# Editing an antibody against a Rap1a immunity protein domain

The target is a Rap1a immunity protein domain-containing protein from a Gammaproteobacteria bacterium.

Target sequence: MRTALLLISLFFWSVGVDAQERPQVWDYGVKECRSFLAAFDGWESGVESGIAEYLRYRGWLSGLVTGLSLATDMDVLQGVEPDGALRRIRIYCDERPDDDYFTAVMNLMKQLNPPEN

Starting antibody Fv (heavy chain H: and light chain L:, each numbered sequentially; unprefixed residues are the target's): VH: DVQLQESGPSLVKPSQTLSLTCSVTGDSLTSKAISWIRKFPGNRLEYMGYVRHADVTSYNPSLKSRISITRDTSKNQYYLDLNSVTTEDTATYYCANQSLEYWGQGTLVTVSA VL: DIVLTQSPATLSVTPGNSVSLSCRASQSVDNDLHWYQQKSHESPRLLIKFTNQRESGIPSRFSGSGSGTDFTLSINSVETEDFGMYFCQQDYSMTYTFGGGTKLEIK

Modelled complex:
């Protein structure tokens, strides 16, 4: 458990913005924050196409979290529900609309799983 | 680091429009979304709203009929307009980034006849 | 709107003693509760984000706890520089709200 938490923390801290250093990212993870924000806005306003797109971002997050949690034997969201995670990602994306969604998600993982003090 | 600074008049007459500017320096990508917050006499804080990329805004419902938040990205400036002010709008006004981690120094605006 | 009720309104303490400040939400805000310090003539300073995550540069004597509706900011061994106003803030809702504040003052 300690080793797994340390590895997650080190992984999150080592995932940089340099494309040559990050793993291959697929699907919704490569979309820009501005695209996620448009989906979020559509979901909040009840627009059917925005709701559908929001759910694709949530599904991508949920799949990644499931994989990471299985690999580390811990809840990498630290009890935050997926919609709560997306609210936090929205705040990140408001400030960094040009970052990709994967980067925003990794920033959240780093915040929820800080390195050992 | 991001630095924010509020500017504008310190005195506004009732029924006029309160207009303030937030000037942002440092990492302009980090500051693409700016929030406005005010602190009343008596230390009550109120979130007023924000503007972000594509000029998307969100306003506190209590202010929605009177507030406008806009931006000029070529100048890295963000603007607060509050219409039809009364003495109840006397407060210190702050701009901040969306996560409310970085705040300007604040500017006191008094609404008085 | 989500109402945040802070108590006590004023807390007098002798430096070196420990204190706890309370923030209660009118509905669950999960862990989306943050703590700020504001000293006279200064802007608010983020201390604790997401209930219990200390912001970079904040002394370890500050800590946060709670979840849902009941949250606590703890200050171990209060120092003279800690006196001032403390506010909780939620961003669970798109309409952010703040607590009424607790004034920490020297006894």
């Amino acid at each position: 458990m300690r080793t797994a938490l340390l590895l997650i923390s080190l992984f999150f801290w080592s995932v940089g913005v340099d494309a040559q250093e990050r793993p291959q990212v697929w699907d919704y993870g490569v979309k820009e924050c501005r695209s996620f924000l448009a989906a979020f806005d559509g979901w909040e306003s009840g627009v059917e196409s925005g709701i559908a797109e929001y759910l694709r971002y949530r599904g991508w997050l949920s799949g990644l979290v499931t994989g990471l949690s299985l690999a580390t034997d811990m809840d990498v969201l630290q009890g935050v529900e997926p919609d709560g995670a997306l609210r936090r990602i929205r705040i990140y994306c408001d400030e960094r609309p040009d970052d990709d969604y994967f980067t925003a998600v990794m920033n959240l993982m780093k915040q929820l799983n800080p390195p050992e003090n | 680091d991001v630095q924010l600074q509020e500017s504008g008049p310190s005195l506004v007459k009732p029924s006029q429009t309160l207009s303030l500017t937030c000037s942002v320096t440092g990492d302009s990508l980090t500051s693409k979304a700016i929030s406005w917050i005010r602190k009343f006499p008596g230390n009550r804080l109120e979130y007023m709203g924000y503007v972000r990329h594509a000029d998307v805004t969100s306003y506190n419902p209590s202010l929605k009929s009177r507030i406008s938040i806009t931006r000029d990205t070529s100048k890295n400036q963000y603007y607060l307009d509050l219409n039809s002010v009364t003495t109840e709008d006397t407060a210190t006004y702050y701009c901040a980034n969306q996560s409310l981690e970085y705040w300007g120094q604040g500017t006191l605006v008094t609404v008085s006849a | 709107d989500i109402v945040l009720t802070q108590s006590p309104a004023t807390l007098s303490v002798t430096p070196g003693n420990s204190v706890s400040l309370s923030c209660r939400a009118s509905q669950s805000v999960d862990n989306d509760l943050h703590w700020y310090q504001q000293k006279s003539h200064e802007s608010p300073r983020l201390l604790i984000k997401f209930t219990n995550q200390r912001e970079s540069g904040i002394p370890s004597r500050f800590s946060g706890s709670g979840s849902g509706t009941d949250f606590t900011l703890s200050i171990n061994s209060v120092e003279t520089e800690d006196f001032g106003m403390y506010f909780c803030q939620q961003d669970y809702s798109m309409t952010y709200t703040f607590g009424g504040g607790t004034k920490l003052e020297i006894k």

All structures and binding effects described here were computed rather than measured.

## 1. L:F50L

L:F50L, in CDR-L2, strengthened predicted binding and became the current lead. Leucine packed against the target's helical R88, as phenylalanine had. Nearby, L:D91 gained a salt bridge to R88, while L:Y92 lost a backbone hydrogen bond to R87. The smaller side chain may have let R88 settle closer to its acidic partner.

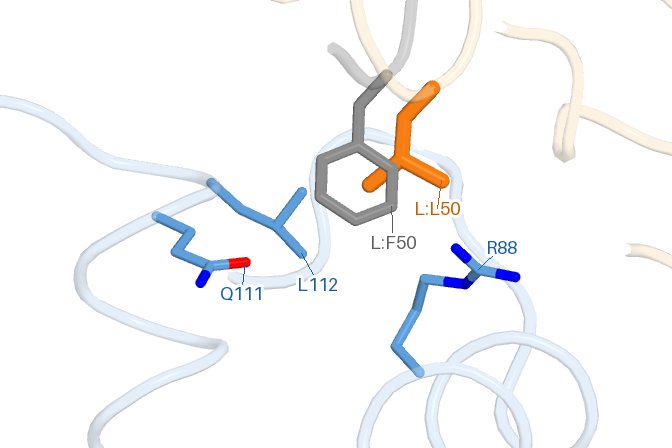
L:F50L beside R88, Q111 and L112, with the old side chain gray, the new one orange and target residues blue. In every panel, a dashed line is a polar contact in that particular model; only those that persist from model to model count as bonds in the text.

## 2. H:K32Q/L:M94R

With H:K32Q/L:M94R, predicted binding was stronger, and both edits were carried forward. In CDR-H1, glutamine preserved lysine's backbone hydrogen bond with E95 and its packing on P97. In CDR-L3, methionine had only packed on R90, whereas arginine also formed salt bridges with the helical D41 and E44.

That pairing plausibly outweighed placing a positive charge near R90, though neither edit was tested alone. Elsewhere, H:Y50 lost its hydrogen bond to R90, and H:R52 no longer sat close to that like charge.

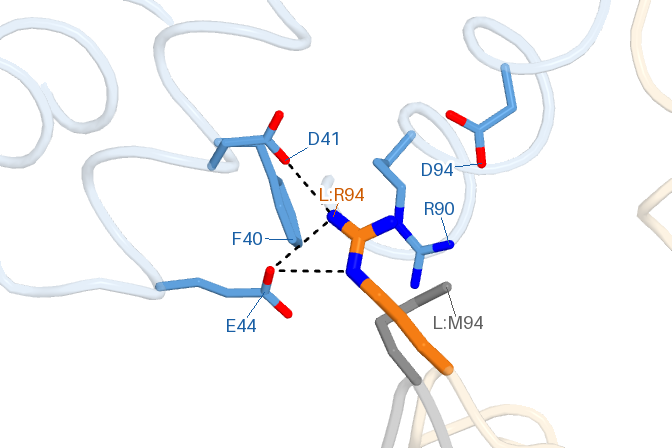
L:M94R with F40, D41, E44, R90 and D94.

## 3. H:N97S/L:D32L

Predicted binding was far weaker for H:N97S/L:D32L, and the variant was dropped. In the current lead, H:N97 of CDR-H3 hydrogen-bonded to E95, and L:D32 of CDR-L1 formed salt bridges with R87 and R88. The variant could not be placed reliably on the target. Leucine cannot balance those arginines, and serine may be too short for E95, so either edit could have contributed.

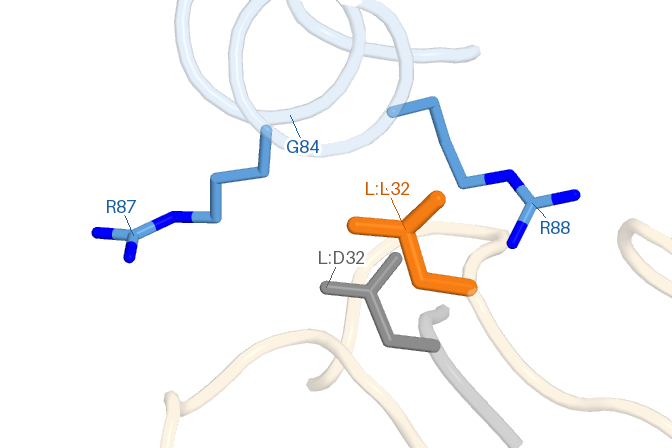
L:D32L with G84, R87 and R88.

## 4. H:Y50R

H:Y50R, in CDR-H2, weakened predicted binding and was not kept. Tyrosine had only grazed D94. Arginine made no salt bridge with that acid and landed near R90, suggesting repulsion. Packing also thinned between H:Q98 and I91 and D94, and between L:R94 and R90, although L:N31 gained a hydrogen bond to the G79 backbone.

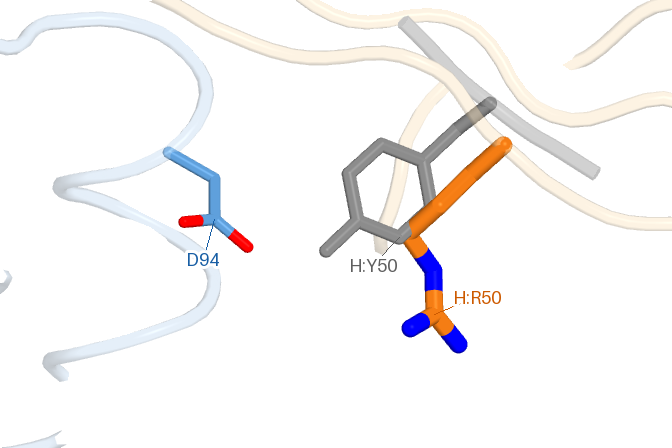
H:Y50R beside D94.

## 5. L:Y92L

L:Y92L left predicted binding about the same, so the current lead stood. This CDR-L3 position packed against R87 with either side chain. The contact apparently did not need an aromatic ring or a hydroxyl.

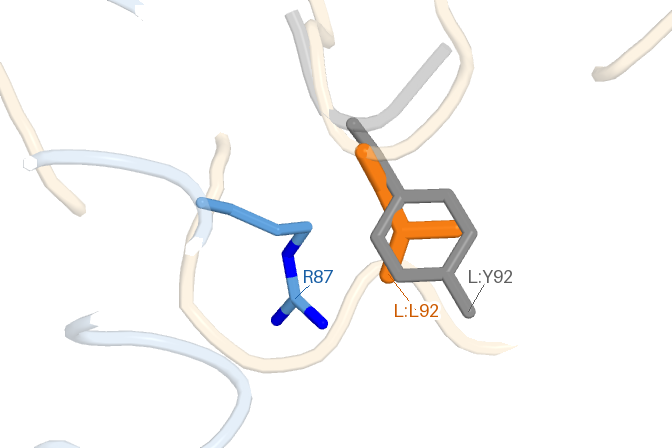
L:Y92L beside R87.

## 6. H:H53M/H:N97R

The H:H53M/H:N97R variant had weaker predicted binding and was set aside. Histidine in CDR-H2 had hydrogen-bonded to R34 and packed on R34 and P97. Methionine gave up R34 and lay against the loop residues P97 and D98.

H:R97 traded asparagine's hydrogen bond and packing at E95 for a salt bridge. H:S99 gained a hydrogen bond to E95, while H:Q98 lost its packing on I91. Losing R34 may have outweighed the new charge pair, but the bulkier arginine could also have been a poor fit.

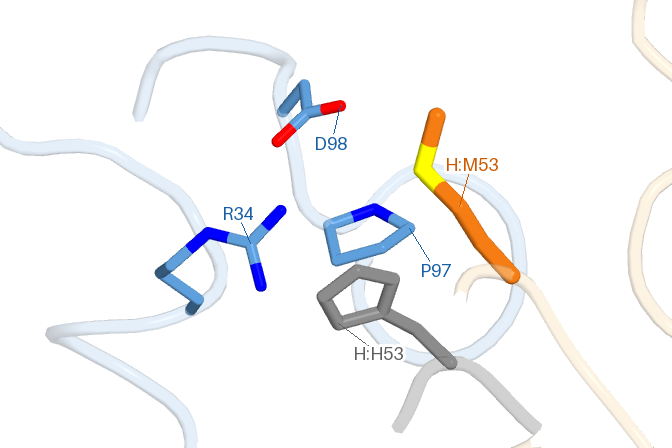
H:H53M with R34, P97 and D98.

## 7. H:L29K/H:S31I

H:L29K/H:S31I gave stronger predicted binding and became the current lead. Both CDR-H1 positions were peripheral. Leucine had brushed R96, and lysine made no lasting contact; serine had brushed E95, and isoleucine lightly touched E95 and R96.

These direct contacts do not explain the gain. A small shift in the loop or the docking might: H:Q32 gained a hydrogen bond to D98 and L:Q53 packed on L112, while H:A33 stopped packing on D94.

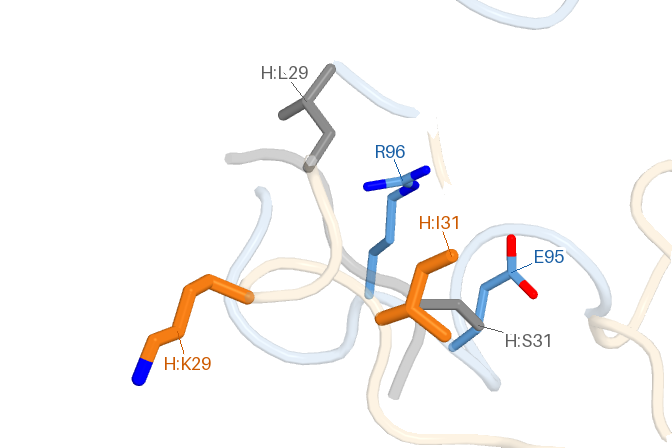
H:S31I and H:L29K with E95 and R96.

## 8. L:D30F

Predicted binding was essentially unchanged by L:D30F, which was not adopted. Aspartate in CDR-L1 had formed a salt bridge with R87, and phenylalanine hardly reached it. That bridge seems dispensable, perhaps because L:D32 also paired with R87.

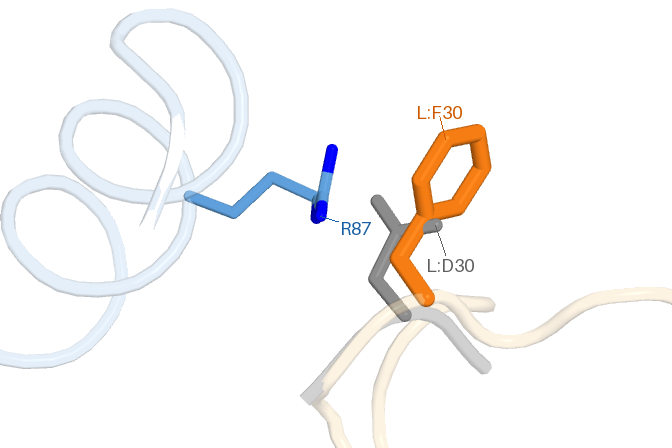
L:D30F beside R87.

## 9. L:D30T/L:D91P

L:D30T/L:D91P made predicted binding much weaker and was discarded. The edits removed the acids paired with R87 and R88, respectively, and no dependable binding geometry emerged. Since L:D30 had just proved replaceable, suspicion falls on L:D91, which also packed on I91. Proline there removes the charge and may distort CDR-L3, although it was not tested separately.

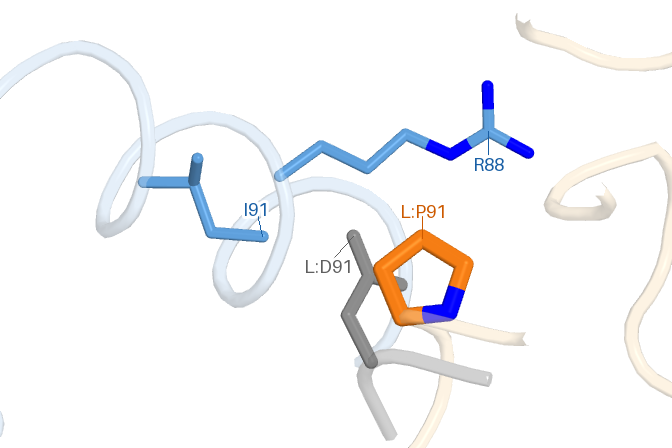
L:D91P with R88 and I91.

## 10. H:Y50R/L:D91N

For H:Y50R/L:D91N, predicted binding fell sharply, leaving the current lead in place. The variant's position on the target was too uncertain to assign contacts. Asparagine roughly preserves the shape of L:D91 but cannot form its salt bridge with R88. H:Y50R alone had cost less in an earlier lead, which suggests that losing this charge added to the damage.

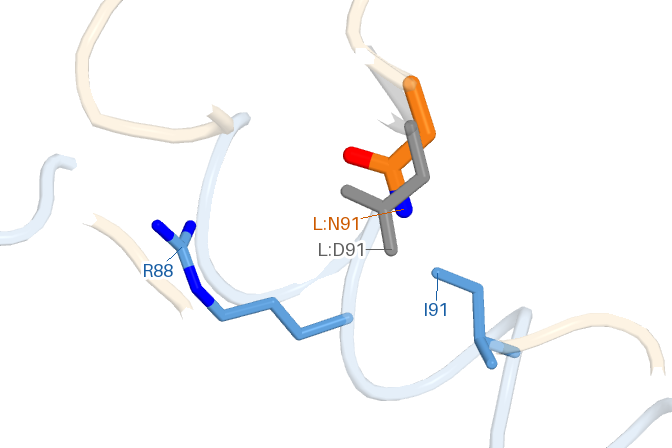
L:D91N with R88 and I91.

## 11. H:I31V/H:Y50R/L:Y96R

H:I31V/H:Y50R/L:Y96R was predicted to bind far more weakly and was rejected. All three original residues had made only glancing contact: H:I31 with E95 and R96, H:Y50 with D94, and L:Y96 of CDR-L3 with I91. The model found no convincing arrangement for the complex. Extra arginines near a helix already carrying R87, R88 and R90 may have been repelled, or the tyrosines may have supported the antibody's own loops.

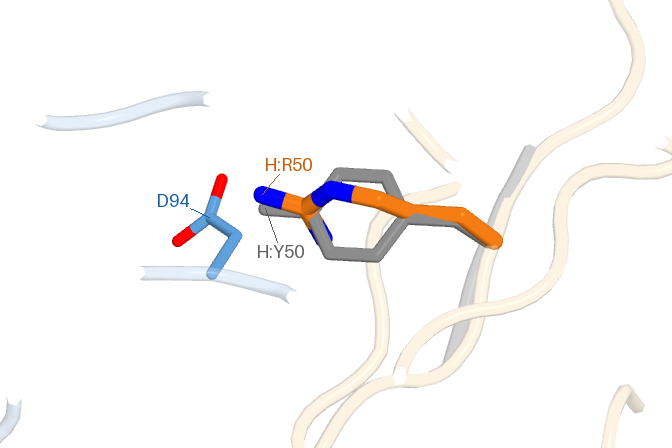
H:Y50R beside D94, with the variant laid onto the earlier design's pose.

## 12. H:S99I/L:R94K

Much weaker predicted binding followed H:S99I/L:R94K, and neither edit was kept. Lysine retained the salt bridge with E44 but lost arginine's bridge to D41 and its packing on E44 and R90. In CDR-H3, isoleucine packed on I91, where serine had only skimmed I91 and E95. H:H53 also gained packing on L37.

Arginine's broad guanidinium group may span D41 and E44 in a way lysine cannot. Crowding from H:I99 remains another possible cause.

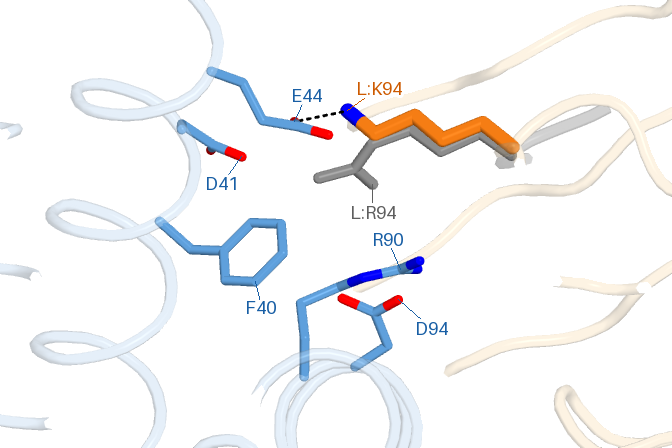
L:R94K with F40, D41, E44, R90 and D94.

## 13. H:I34W/H:Q98L/L:Q53I

Predicted binding grew stronger with H:I34W/H:Q98L/L:Q53I, making it the current lead. H:L98 in CDR-H3 kept glutamine's packing on D94 and E95 and its backbone hydrogen bond to E95, but no longer packed on I91. L:I53 in CDR-L2 lay against L112, as glutamine had. H:W34, like the isoleucine before it, had no persistent target contact.

With no new partners, the source of the gain is unclear. Isoleucine may better suit the hydrophobic L112, or tryptophan may have helped from within the antibody.

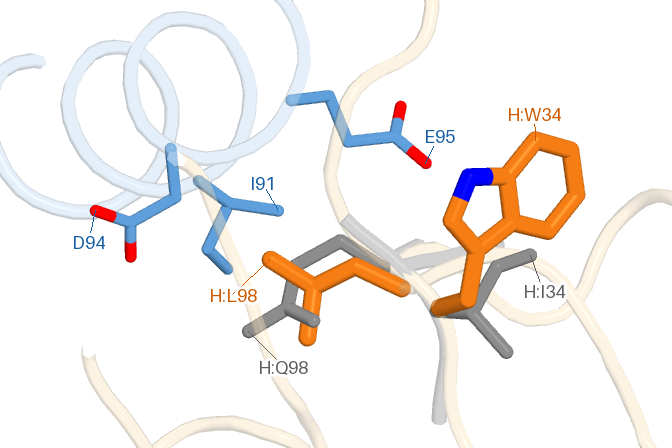
H:Q98L and H:I34W with I91, D94 and E95.

## 14. H:A33D/H:S99K

H:A33D/H:S99K greatly weakened predicted binding and went no further. H:A33 in CDR-H1 had packed on E95, and H:S99 had made a backbone hydrogen bond to it. The variant could not be docked with confidence. Aspartate would put a negative charge beside E95, and lysine, though opposite in charge to E95, might be too long for the space.

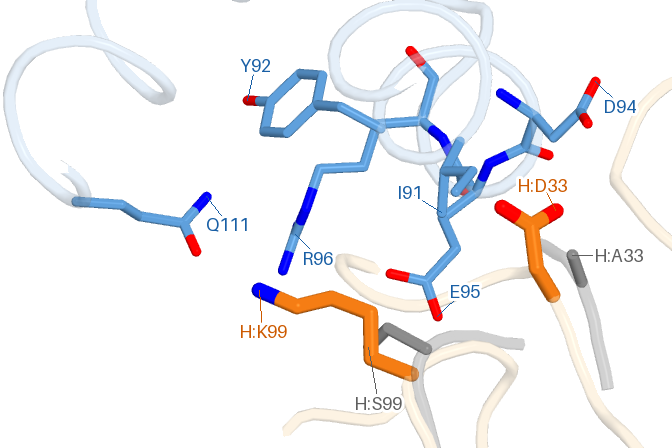
H:S99K and H:A33D with I91, Y92, D94, E95, R96 and Q111, the variant laid onto the earlier design's pose.

## 15. H:A33E/H:L98I

Predicted binding was weaker with H:A33E/H:L98I, so the current lead remained. Glutamate packed on E95 as alanine had, isoleucine reproduced leucine's contacts with D94 and E95, and H:Y50 gained a hydrogen bond to D94. The contacts alone do not explain the decline. An acid against E95 is a plausible cause, consistent with the previous variant, but isoleucine's different branching may also matter.

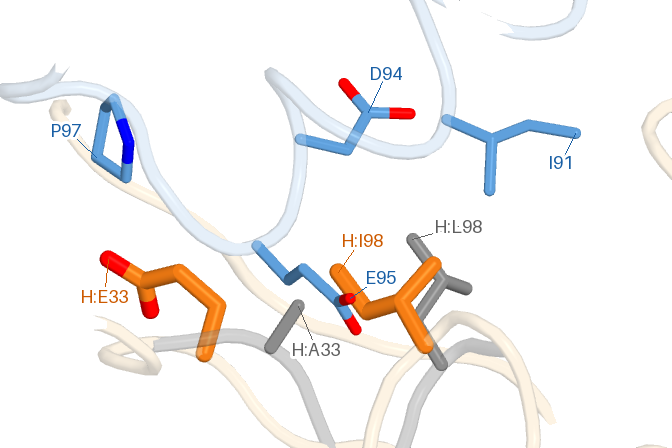
H:L98I and H:A33E with I91, D94, E95 and P97.

## 16. H:T30N/H:S99A

H:T30N/H:S99A made no appreciable difference to predicted binding and was not carried forward. In CDR-H1, asparagine lost threonine's hydrogen bond to R96 and only brushed E95 and R96. H:A99 kept the backbone hydrogen bond to E95, which needs no serine hydroxyl.

Other changes may have balanced out. H:K29 gained a backbone hydrogen bond to R96 and H:L98 packed on I91, while H:Q32 lost its bond to D98 and H:E101 came close to the like-charged E95.

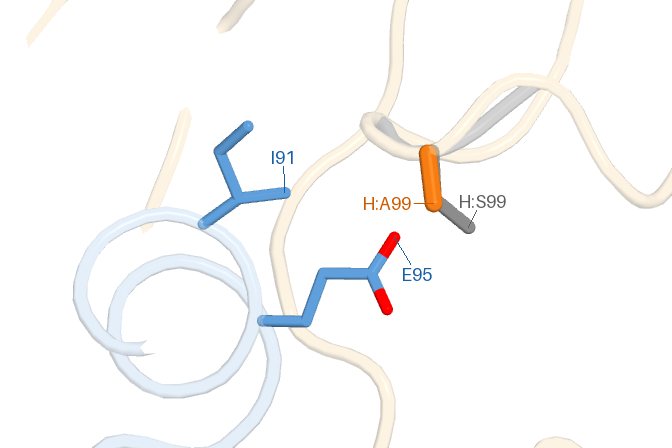
H:S99A with I91 and E95.

## The final design

Variant 13 was the best overall, with far stronger predicted binding than the starting antibody and a confidently modelled interface. It carried H:L29K/H:S31I/H:K32Q/H:I34W/H:Q98L and L:F50L/L:Q53I/L:M94R.

Final sequences: VH: DVQLQESGPSLVKPSQTLSLTCSVTGDSKTIQAWSWIRKFPGNRLEYMGYVRHADVTSYNPSLKSRISITRDTSKNQYYLDLNSVTTEDTATYYCANLSLEYWGQGTLVTVSA VL: DIVLTQSPATLSVTPGNSVSLSCRASQSVDNDLHWYQQKSHESPRLLIKLTNIRESGIPSRFSGSGSGTDFTLSINSVETEDFGMYFCQQDYSRTYTFGGGTKLEIK

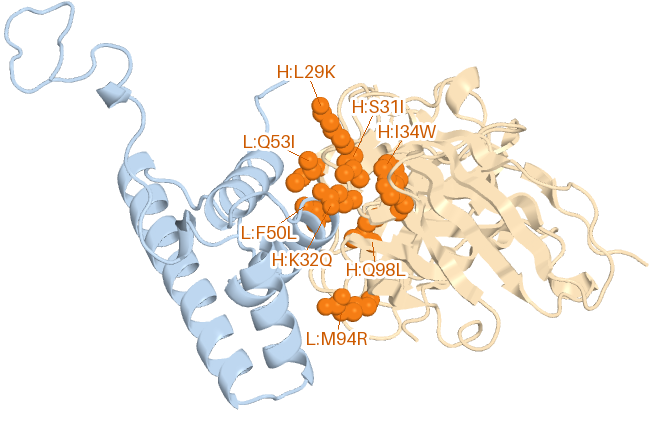
The whole final complex, with the target pale blue, the antibody pale orange and side chains that differ from the start shown as orange spheres.

## What this target wants

The predictions favored closely matched charges along the target's helices. Acids at L:D32 and L:D91 suited R87 and R88, with leucine preferred to phenylalanine at L:50 beside R88. Arginine at L:94 paired with D41, E44 and D94 in the final model, and H:R52 also paired with D94.

Around E95, the predictions favored neutral side chains and backbone hydrogen bonds: small residues at H:33 and H:99, asparagine at H:97 and leucine at H:98. H:Q32 and H:H53 engaged the loop at P97, with the histidine also bonding to R34, and L:I53 offered L112 a hydrophobic partner. L:30 and L:92 each tolerated a substitution.

The predictions argued against arginine at H:50, near R90. They also disfavored acids at H:33, bulky residues at H:99, lysine at L:94 and neutralizing L:D32 or L:D91, though these were only tested alongside other edits.